The target is galactokinase from Actinomycetes.

Target sequence: MSSVSKDSVLHQFHNAYGYQATGVWSAPGRVNLIGEHTDYNSGLCLPVALEQRTLVAVALRDDQTVRIHSRQSDETYVGAVGEIGAGWAAYPTAVLWSLAREGMTVAGLDLVIDSSVPVGAGLSSSAALTCSVALAVNDLQGASLTRDQLVQVCIRAENDGVGAPTGGMDQTIAMFAKPSTALLLDCQDGSIEHIPFDLRDAGFELLVIDTRVKHSLADGQYGLRRTQCTDAAAVLGITSLREATAEQAESLSDPILRARARHVVTEINRTLSAAELLRIRRFGDIGSLLNSSHASLRDDFEVSCNELDVAVTAARLGGAVAARMTGGGFGGSAIALMPAGKSAAVTASICEAFTARTWQPPRFLHVAPGGSATRL

Starting minibinder: MTWEELREEFLRRAEERLERFAERFGENREKYEKYLRELFKSRLEILRRVAEENIEDARRLADIFFNDD

The predicted pose of the binder on its target:
Amino acid sequence: MSSVSKDSVLHQFHNAYGYQATGVWSAPGRVNLIGEHTDYNSGLCLPVALEQRTLVAVALRDDQTVRIHSRQSDETYVGAVGEIGAGWAAYPTAVLWSLAREGMTVAGLDLVIDSSVPVGAGLSSSAALTCSVALAVNDLQGASLTRDQLVQVCIRAENDGVGAPTGGMDQTIAMFAKPSTALLLDCQDGSIEHIPFDLRDAGFELLVIDTRVKHSLADGQYGLRRTQCTDAAAVLGITSLREATAEQAESLSDPILRARARHVVTEINRTLSAAELLRIRRFGDIGSLLNSSHASLRDDFEVSCNELDVAVTAARLGGAVAARMTGGGFGGSAIALMPAGKSAAVTASICEAFTARTWQPPRFLHVAPGGSATRL
Amino acid sequence: MTWEELREEFLRRAEERLERFAERFGENREKYEKYLRELFKSRLEILRRVAEENIEDARRLADIFFNDD
Repeated sequence: MSSVSKDSVLHQFHNAYGYQATGVWSAPGRVNLIGEHTDYNSGLCLPVALEQRTLVAVALRDDQTVRIHSRQSDETYVGAVGEIGAGWAAYPTAVLWSLAREGMTVAGLDLVIDSSVPVGAGLSSSAALTCSVALAVNDLQGASLTRDQLVQVCIRAENDGVGAPTGGMDQTIAMFAKPSTALLLDCQDGSIEHIPFDLRDAGFELLVIDTRVKHSLADGQYGLRRTQCTDAAAVLGITSLREATAEQAESLSDPILRARARHVVTEINRTLSAAELLRIRRFGDIGSLLNSSHASLRDDFEVSCNELDVAVTAARLGGAVAARMTGGGFGGSAIALMPAGKSAAVTASICEAFTARTWQPPRFLHVAPGGSATRL
Repeated sequence: MTWEELREEFLRRAEERLERFAERFGENREKYEKYLRELFKSRLEILRRVAEENIEDARRLADIFFNDD
């Protein structure tokens, strides 16, 4: 299996189109450390960029033709600027559509995509793709859209172009990540703060556990949670659950709405608490917050699944100080935090638990906080 | 401010929250009270460890722990 590199994607571009790309751009995947299902509630989240990235090799054309080759799908899309393709091609083509809505005269282009971000693992492969394309086109056309504007382009592309709801966390971390930091995102006003997050200096490892599960009902369930949160806020007479106190959340008479609101209110508090502990370099004290987040997501928000819960439990039995699901849930990934040197025991414990259930063993990735989208 | 002063203030705020919620949700009081007491015990232990290093950091963290009031 070949690695993803600048030279590799330049070679793939030449093989696909018979000439040399103008350049290569990249953007990272991400894990969310804490703060789940808070973004569409104007809440807080604390993502970390991965070192795994999507790379795009790009050249502008003299016409309006768009050709896109993806190594992962081993397919070539052909269309025109303004057309939004299907499947994986919807994402890069929606970016071009969204850039045009910003007033850019978007040229046709030839593009090759290759990625080390696992697809379907809840690690934001879509935002890595859209952000790398948006940055590439902005640079190549000599446009001067800011990174804030490119985030909005990518959010519009996914929400309105693809029809894949996003709250903007994934695009924000892709555009603004810094090495050795987590990013505290306030979804109420879009403000960001880089929080110290140096695993090596702290003596910890963070492991991504890709369960390799993708439950087919996830999109419907995600939409239901958004509606339930909107309903809870309406019953309380507030604009969003960000505004709710713990007492207000507990006052809801509908037990489902009460549980959903309790999750959001307490998860915002857990995110603030984790950010503060990291700010004051108390890395070892965030574990209980991560564990409580998983319990809340499992029991109050009901967005976990058997594979995620088994992974979390087995990680802790194997020596992790904390583990939780990451991303929207119903499959995808978990994360486990452990003292340096414990990852072999943790992964063995998880693999045993999955094998005992006749499940495919998970894929494991070590987190090393990566940087933002950039031209290579 | 000393650790004893911060500890007493934290416990007072925790009991006030428990009493407000108990008055509102009395029929499930025992389960909810047990859950909250375990939560506050865990948070108090974090505060103690932080206060050993810097009492002002522990004060800020305590305020964050109750930011959802």

All structures and binding changes here are a computational model's predictions, not measurements.

Q: In round 1, if I introduce L39E in the binder's second helix, does predicted binding go down?

A: No, it goes up by a large margin. Leu39 has no steady contact with the target, whereas glutamate can accept a hydrogen bond, and does so from the target's Ser292. Elsewhere, binder Tyr32 settles against target Arg262, binder Ser42 hydrogen-bonds to target Ser288, and binder Phe65 gains a backbone hydrogen bond with target Asn269. The gain may therefore reflect better seating of the whole binder. L39E is carried forward in the running best.

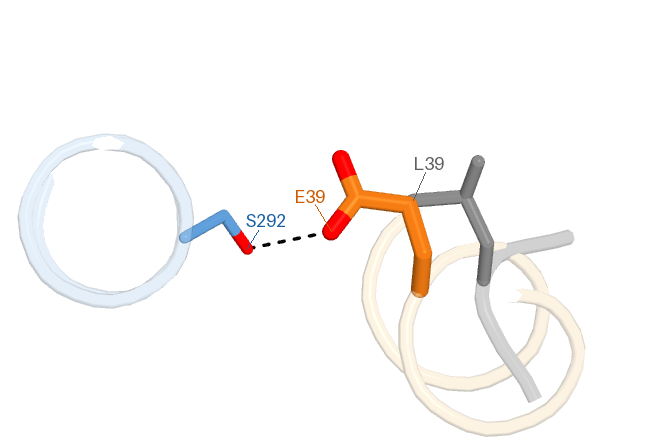
L39E beside target Ser292, with the old side chain in gray, the new one in orange and the target residue in blue. Throughout, dashed lines are the polar contacts of just the one model drawn; a bond that most other predictions lack is treated as absent in the text.

Q: Does R60Y, in the third helix, undermine the running best's predicted hold on the target?

A: Yes, the modelled hold weakens. Binder Arg60 only grazes target Glu276, and tyrosine rests against that same residue. Arginine's positive charge probably suits this acidic neighbor better than a neutral ring does. Arg60 stays.

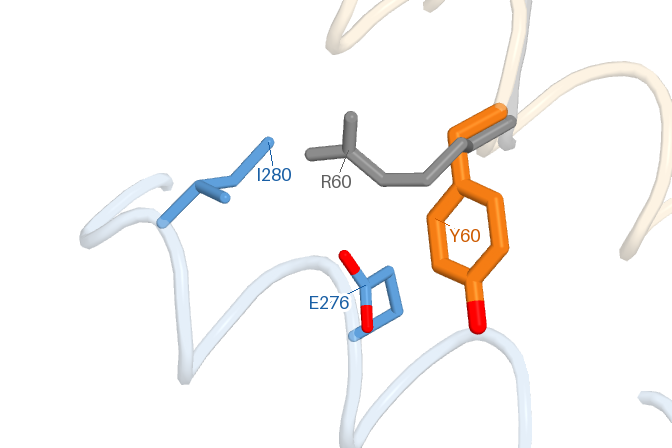
R60Y with target Glu276 and Ile280.

Q: Would R17E, in the first helix, strengthen the binder's modelled grip?

A: No, it is predicted to weaken the grip. Binder Arg17 brushes target Ala246, while glutamate finds no lasting partner. Binder Asp68 also loses its backbone hydrogen bond and packing with target Ala246, and binder Phe65 loses its bond to target Asn269. Arg17 may help position the binder's acidic tail, which a glutamate could repel. The substitution is dropped.

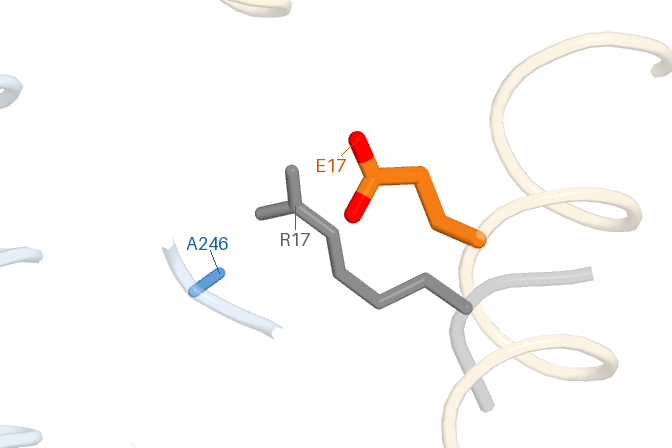
R17E with target Ala246.

Q: True or false: D57S, in the third helix, strengthens predicted binding.

A: False; predicted binding is essentially unchanged. Aspartate and the smaller, neutral serine both lie against target Ile280, which suggests that this contact does not need a charge. The running best keeps Asp57.

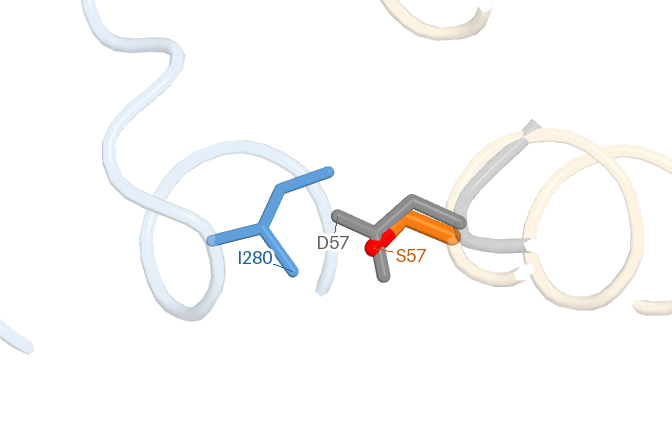
D57S with target Ile280.

Q: So if I introduce D57E at the same position, does computed binding go down?

A: No, it holds steady. Glutamate keeps the charge, adds a carbon and still meets target Ile280. With three polar side chains performing alike, the position seems tolerant of modest changes in length. Asp57 remains.

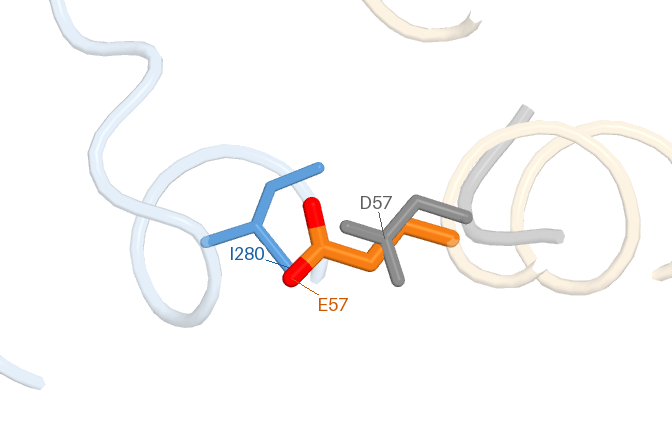
D57E with target Ile280.

Q: In round 6, does I46L, in the second helix, undermine what the running best is predicted to do well?

A: Yes, computed binding suffers. Leucine touches target Leu277 and Asp285 just as isoleucine does, but the surrounding contacts shift. Binder Tyr35 replaces Tyr32 against target Arg262, binder Arg43 gains a hydrogen bond to target Ser273, and binder Arg49 gains a backbone one with target Arg282. Meanwhile, the bonds from binder Glu39 and Ser42 to target Ser292 and Ser288 disappear. Moving the side chain's branch point apparently reseats the helix, in a poor trade. Ile46 is kept.

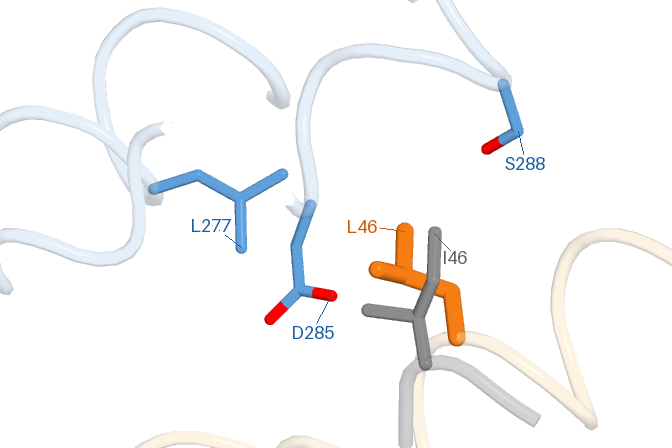
I46L with target Leu277, Asp285 and Ser288.

Q: Would D68V, in the loop at the binder's tail, tighten the predicted grip?

A: No, the modelled grip loosens. Binder Asp68 makes a backbone-to-backbone hydrogen bond with target Ala246 and nestles against the target's Ala246, Val265 and Asn269. Valine keeps none of these contacts, and the bond from binder Phe65 to target Asn269 goes too. A branched, nonpolar side chain may favor a different path for the tail. Asp68 stays.

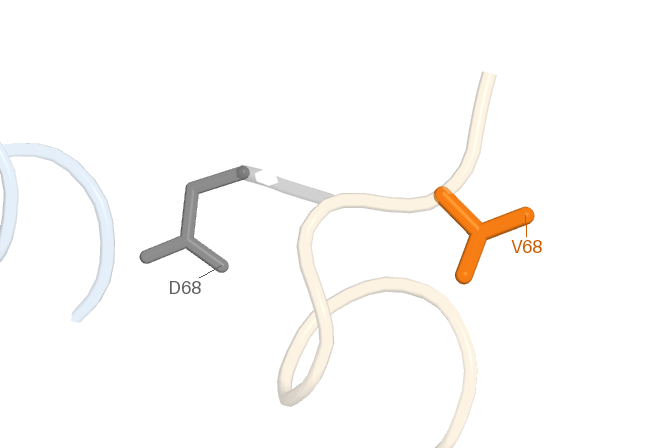
D68V, with the old binder laid onto the new pose and no target residue near enough to draw.

Q: True or false: F21L, in the first helix, improves computed binding.

A: False; it comes out about the same. Binder Phe21 spans target Ala246, Glu247 and Glu250, while the smaller leucine reaches only Glu250. Binder Asp68 also stops packing against target Ala246, though their backbone hydrogen bond survives. The lost packing seems to count for little. The running best retains Phe21.

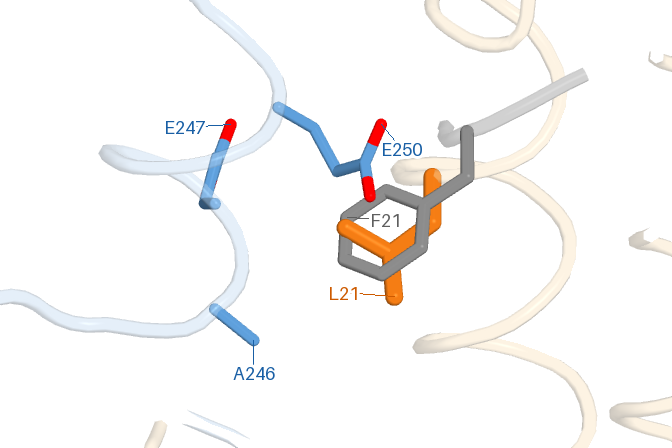
F21L with target Ala246, Glu247 and Glu250.

Q: If I introduce R49V in the second helix, does predicted binding fall?

A: Yes, it drops. Binder Arg49 forms a salt bridge with target Asp285 while sitting near the like charge of target Arg282. Valine scarcely reaches either, removing both attraction and repulsion.

Binder Arg43 gains a hydrogen bond to target Ser273, and it and binder Ile46 now touch target Leu289. However, binder Glu39 loses its bond to target Ser292, and binder Phe65 and Asp68 lose their packing with target Ser273 and Ala246, respectively. These losses and the missing salt bridge probably outweigh the gains. Arg49 stays.

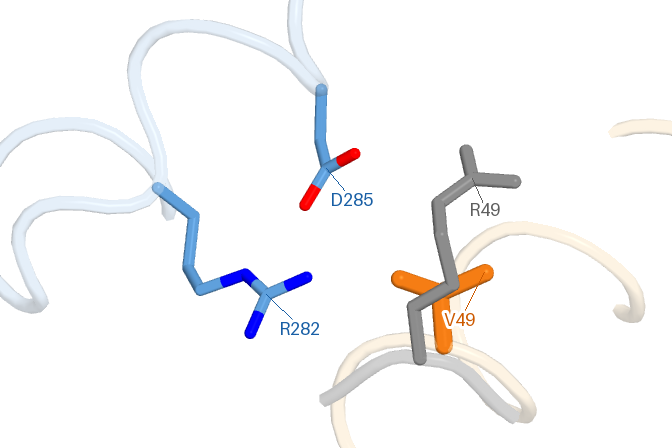
R49V with target Arg282 and Asp285.

Q: Does D68W, back in the tail, undermine the running best's modelled binding?

A: Yes, it does. Despite its size, tryptophan touches only target Asn269, giving up aspartate's contacts with target Ala246 and Val265. Binder Phe65 again loses its backbone bond with target Asn269. Small and large hydrophobic replacements thus cost the same backbone bonds, suggesting that aspartate supports a tail shape that allows them. Asp68 is retained.

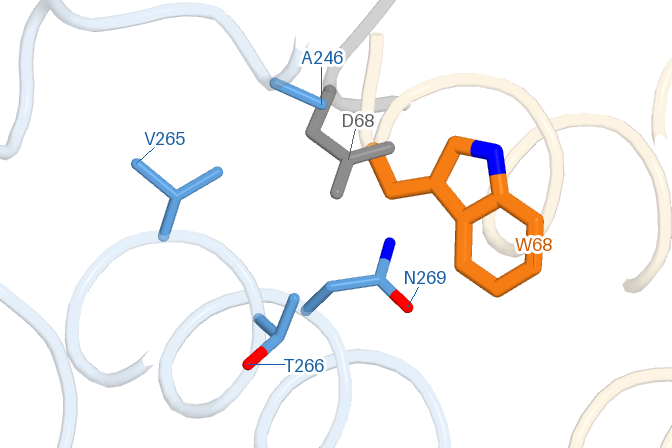
D68W with target Ala246, Val265, Thr266 and Asn269.

Q: In round 11, would R24Y, in the first helix, strengthen how the binder is expected to grip the target?

A: Yes, it strengthens predicted binding. Binder Arg24 lies against target Glu250 and Ser251 without forming a salt bridge. Tyrosine keeps both contacts and adds packing and a hydrogen bond with target Glu247. A broad ring tipped with a hydroxyl seems to fit this acidic patch better than a flexible, unpaired charge. R24Y joins L39E in the running best.

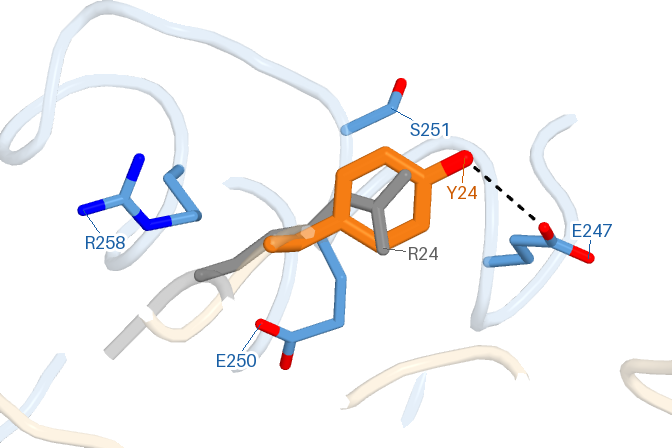
R24Y with target Glu247, Glu250, Ser251 and Arg258.

Q: True or false: R49E, in the second helix, strengthens modelled binding.

A: False; predicted binding gets weaker. Reversing the charge swaps partners: glutamate forms a salt bridge with target Arg282 but sits near the negative charge of target Asp285, arginine's former partner. Together with R49V, this suggests that pairing with Asp285 matters more, perhaps because binder Glu53 already pairs with target Arg282. Arg49 is kept.

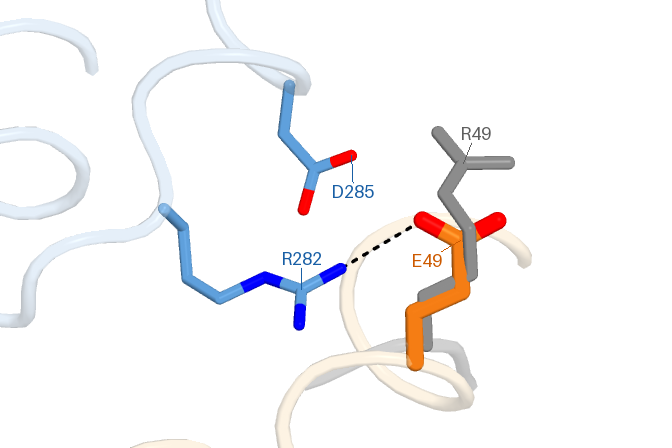
R49E with target Arg282 and Asp285.

Q: If I introduce E53D, also in the second helix, does computed binding go down?

A: No, it holds steady. Aspartate is a carbon shorter than glutamate but preserves the salt bridge to target Arg282, whose flexible side chain may absorb the difference. Glu53 remains.

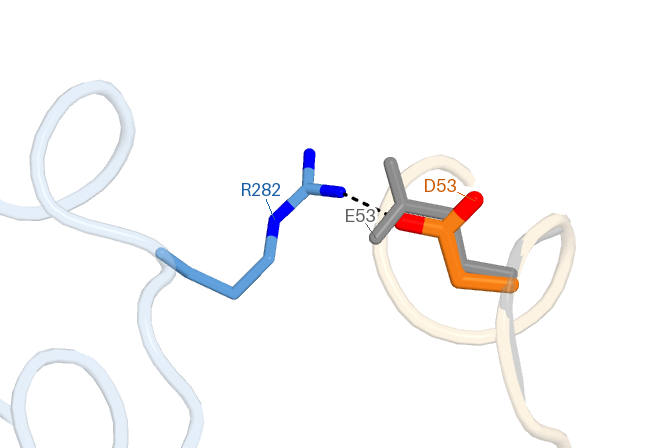
E53D with target Arg282.

Q: Does E23K, in the first helix, undermine the running best's predicted binding?

A: No, it keeps pace. Binder Glu23 has no stable target contact, and lysine only skims target Glu247, probably too lightly for their opposite charges to help much. Binder Asn67 loses a hydrogen bond to target Asn269, with no evident net cost. The substitution is not carried forward.

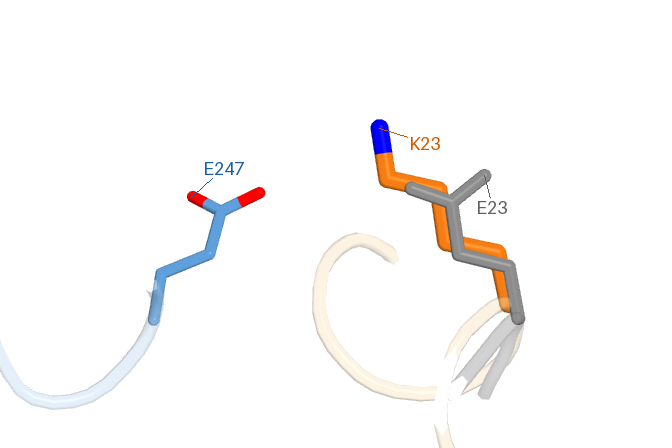
E23K with target Glu247.

The best design overall carries L39E and R24Y. It is predicted to bind far better than the start, and its interface is modelled with confidence.

Final sequence: MTWEELREEFLRRAEERLERFAEYFGENREKYEKYLREEFKSRLEILRRVAEENIEDARRLADIFFNDD

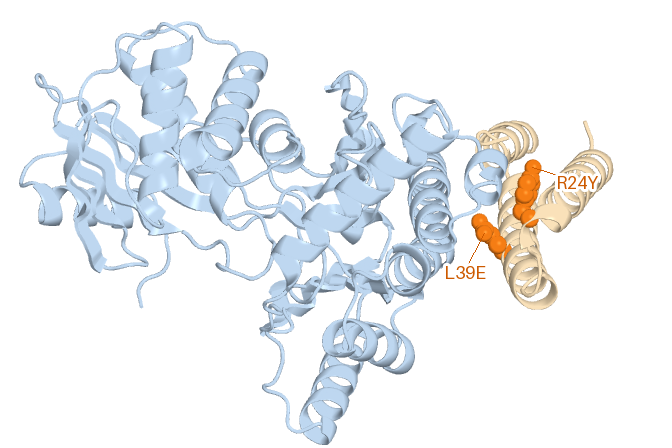
The whole final complex, with the target in pale blue, the binder in pale orange and the side chains from L39E and R24Y as orange spheres.

The predictions favor glutamate at binder position 39, near target Ser292, and tyrosine at 24, across target Glu247, Glu250 and Ser251. Glu39 brings the larger gain, although its hydrogen bond is absent from the final model, so that bond alone may not explain it.

They also favor keeping the binder's Ile46 against target Leu277, its Arg49 and Arg60 opposite target Asp285 and Glu276, and its Arg17 and Asp68 near target Ala246. Hydrogen bonds from the binder to target Asn269 and hydrophobic packing by binder Val50, Leu61, Ile64 and Phe65 fill out the interface, though these four positions go untested. Binder position 53 accepts either acidic residue, and positions 21, 23 and 57 tolerate the substitutions tried.

What the predictions disfavor is removing or reversing the positive charges at binder positions 17, 49 and 60, changing the branching at 46, or placing a hydrophobic side chain at 68.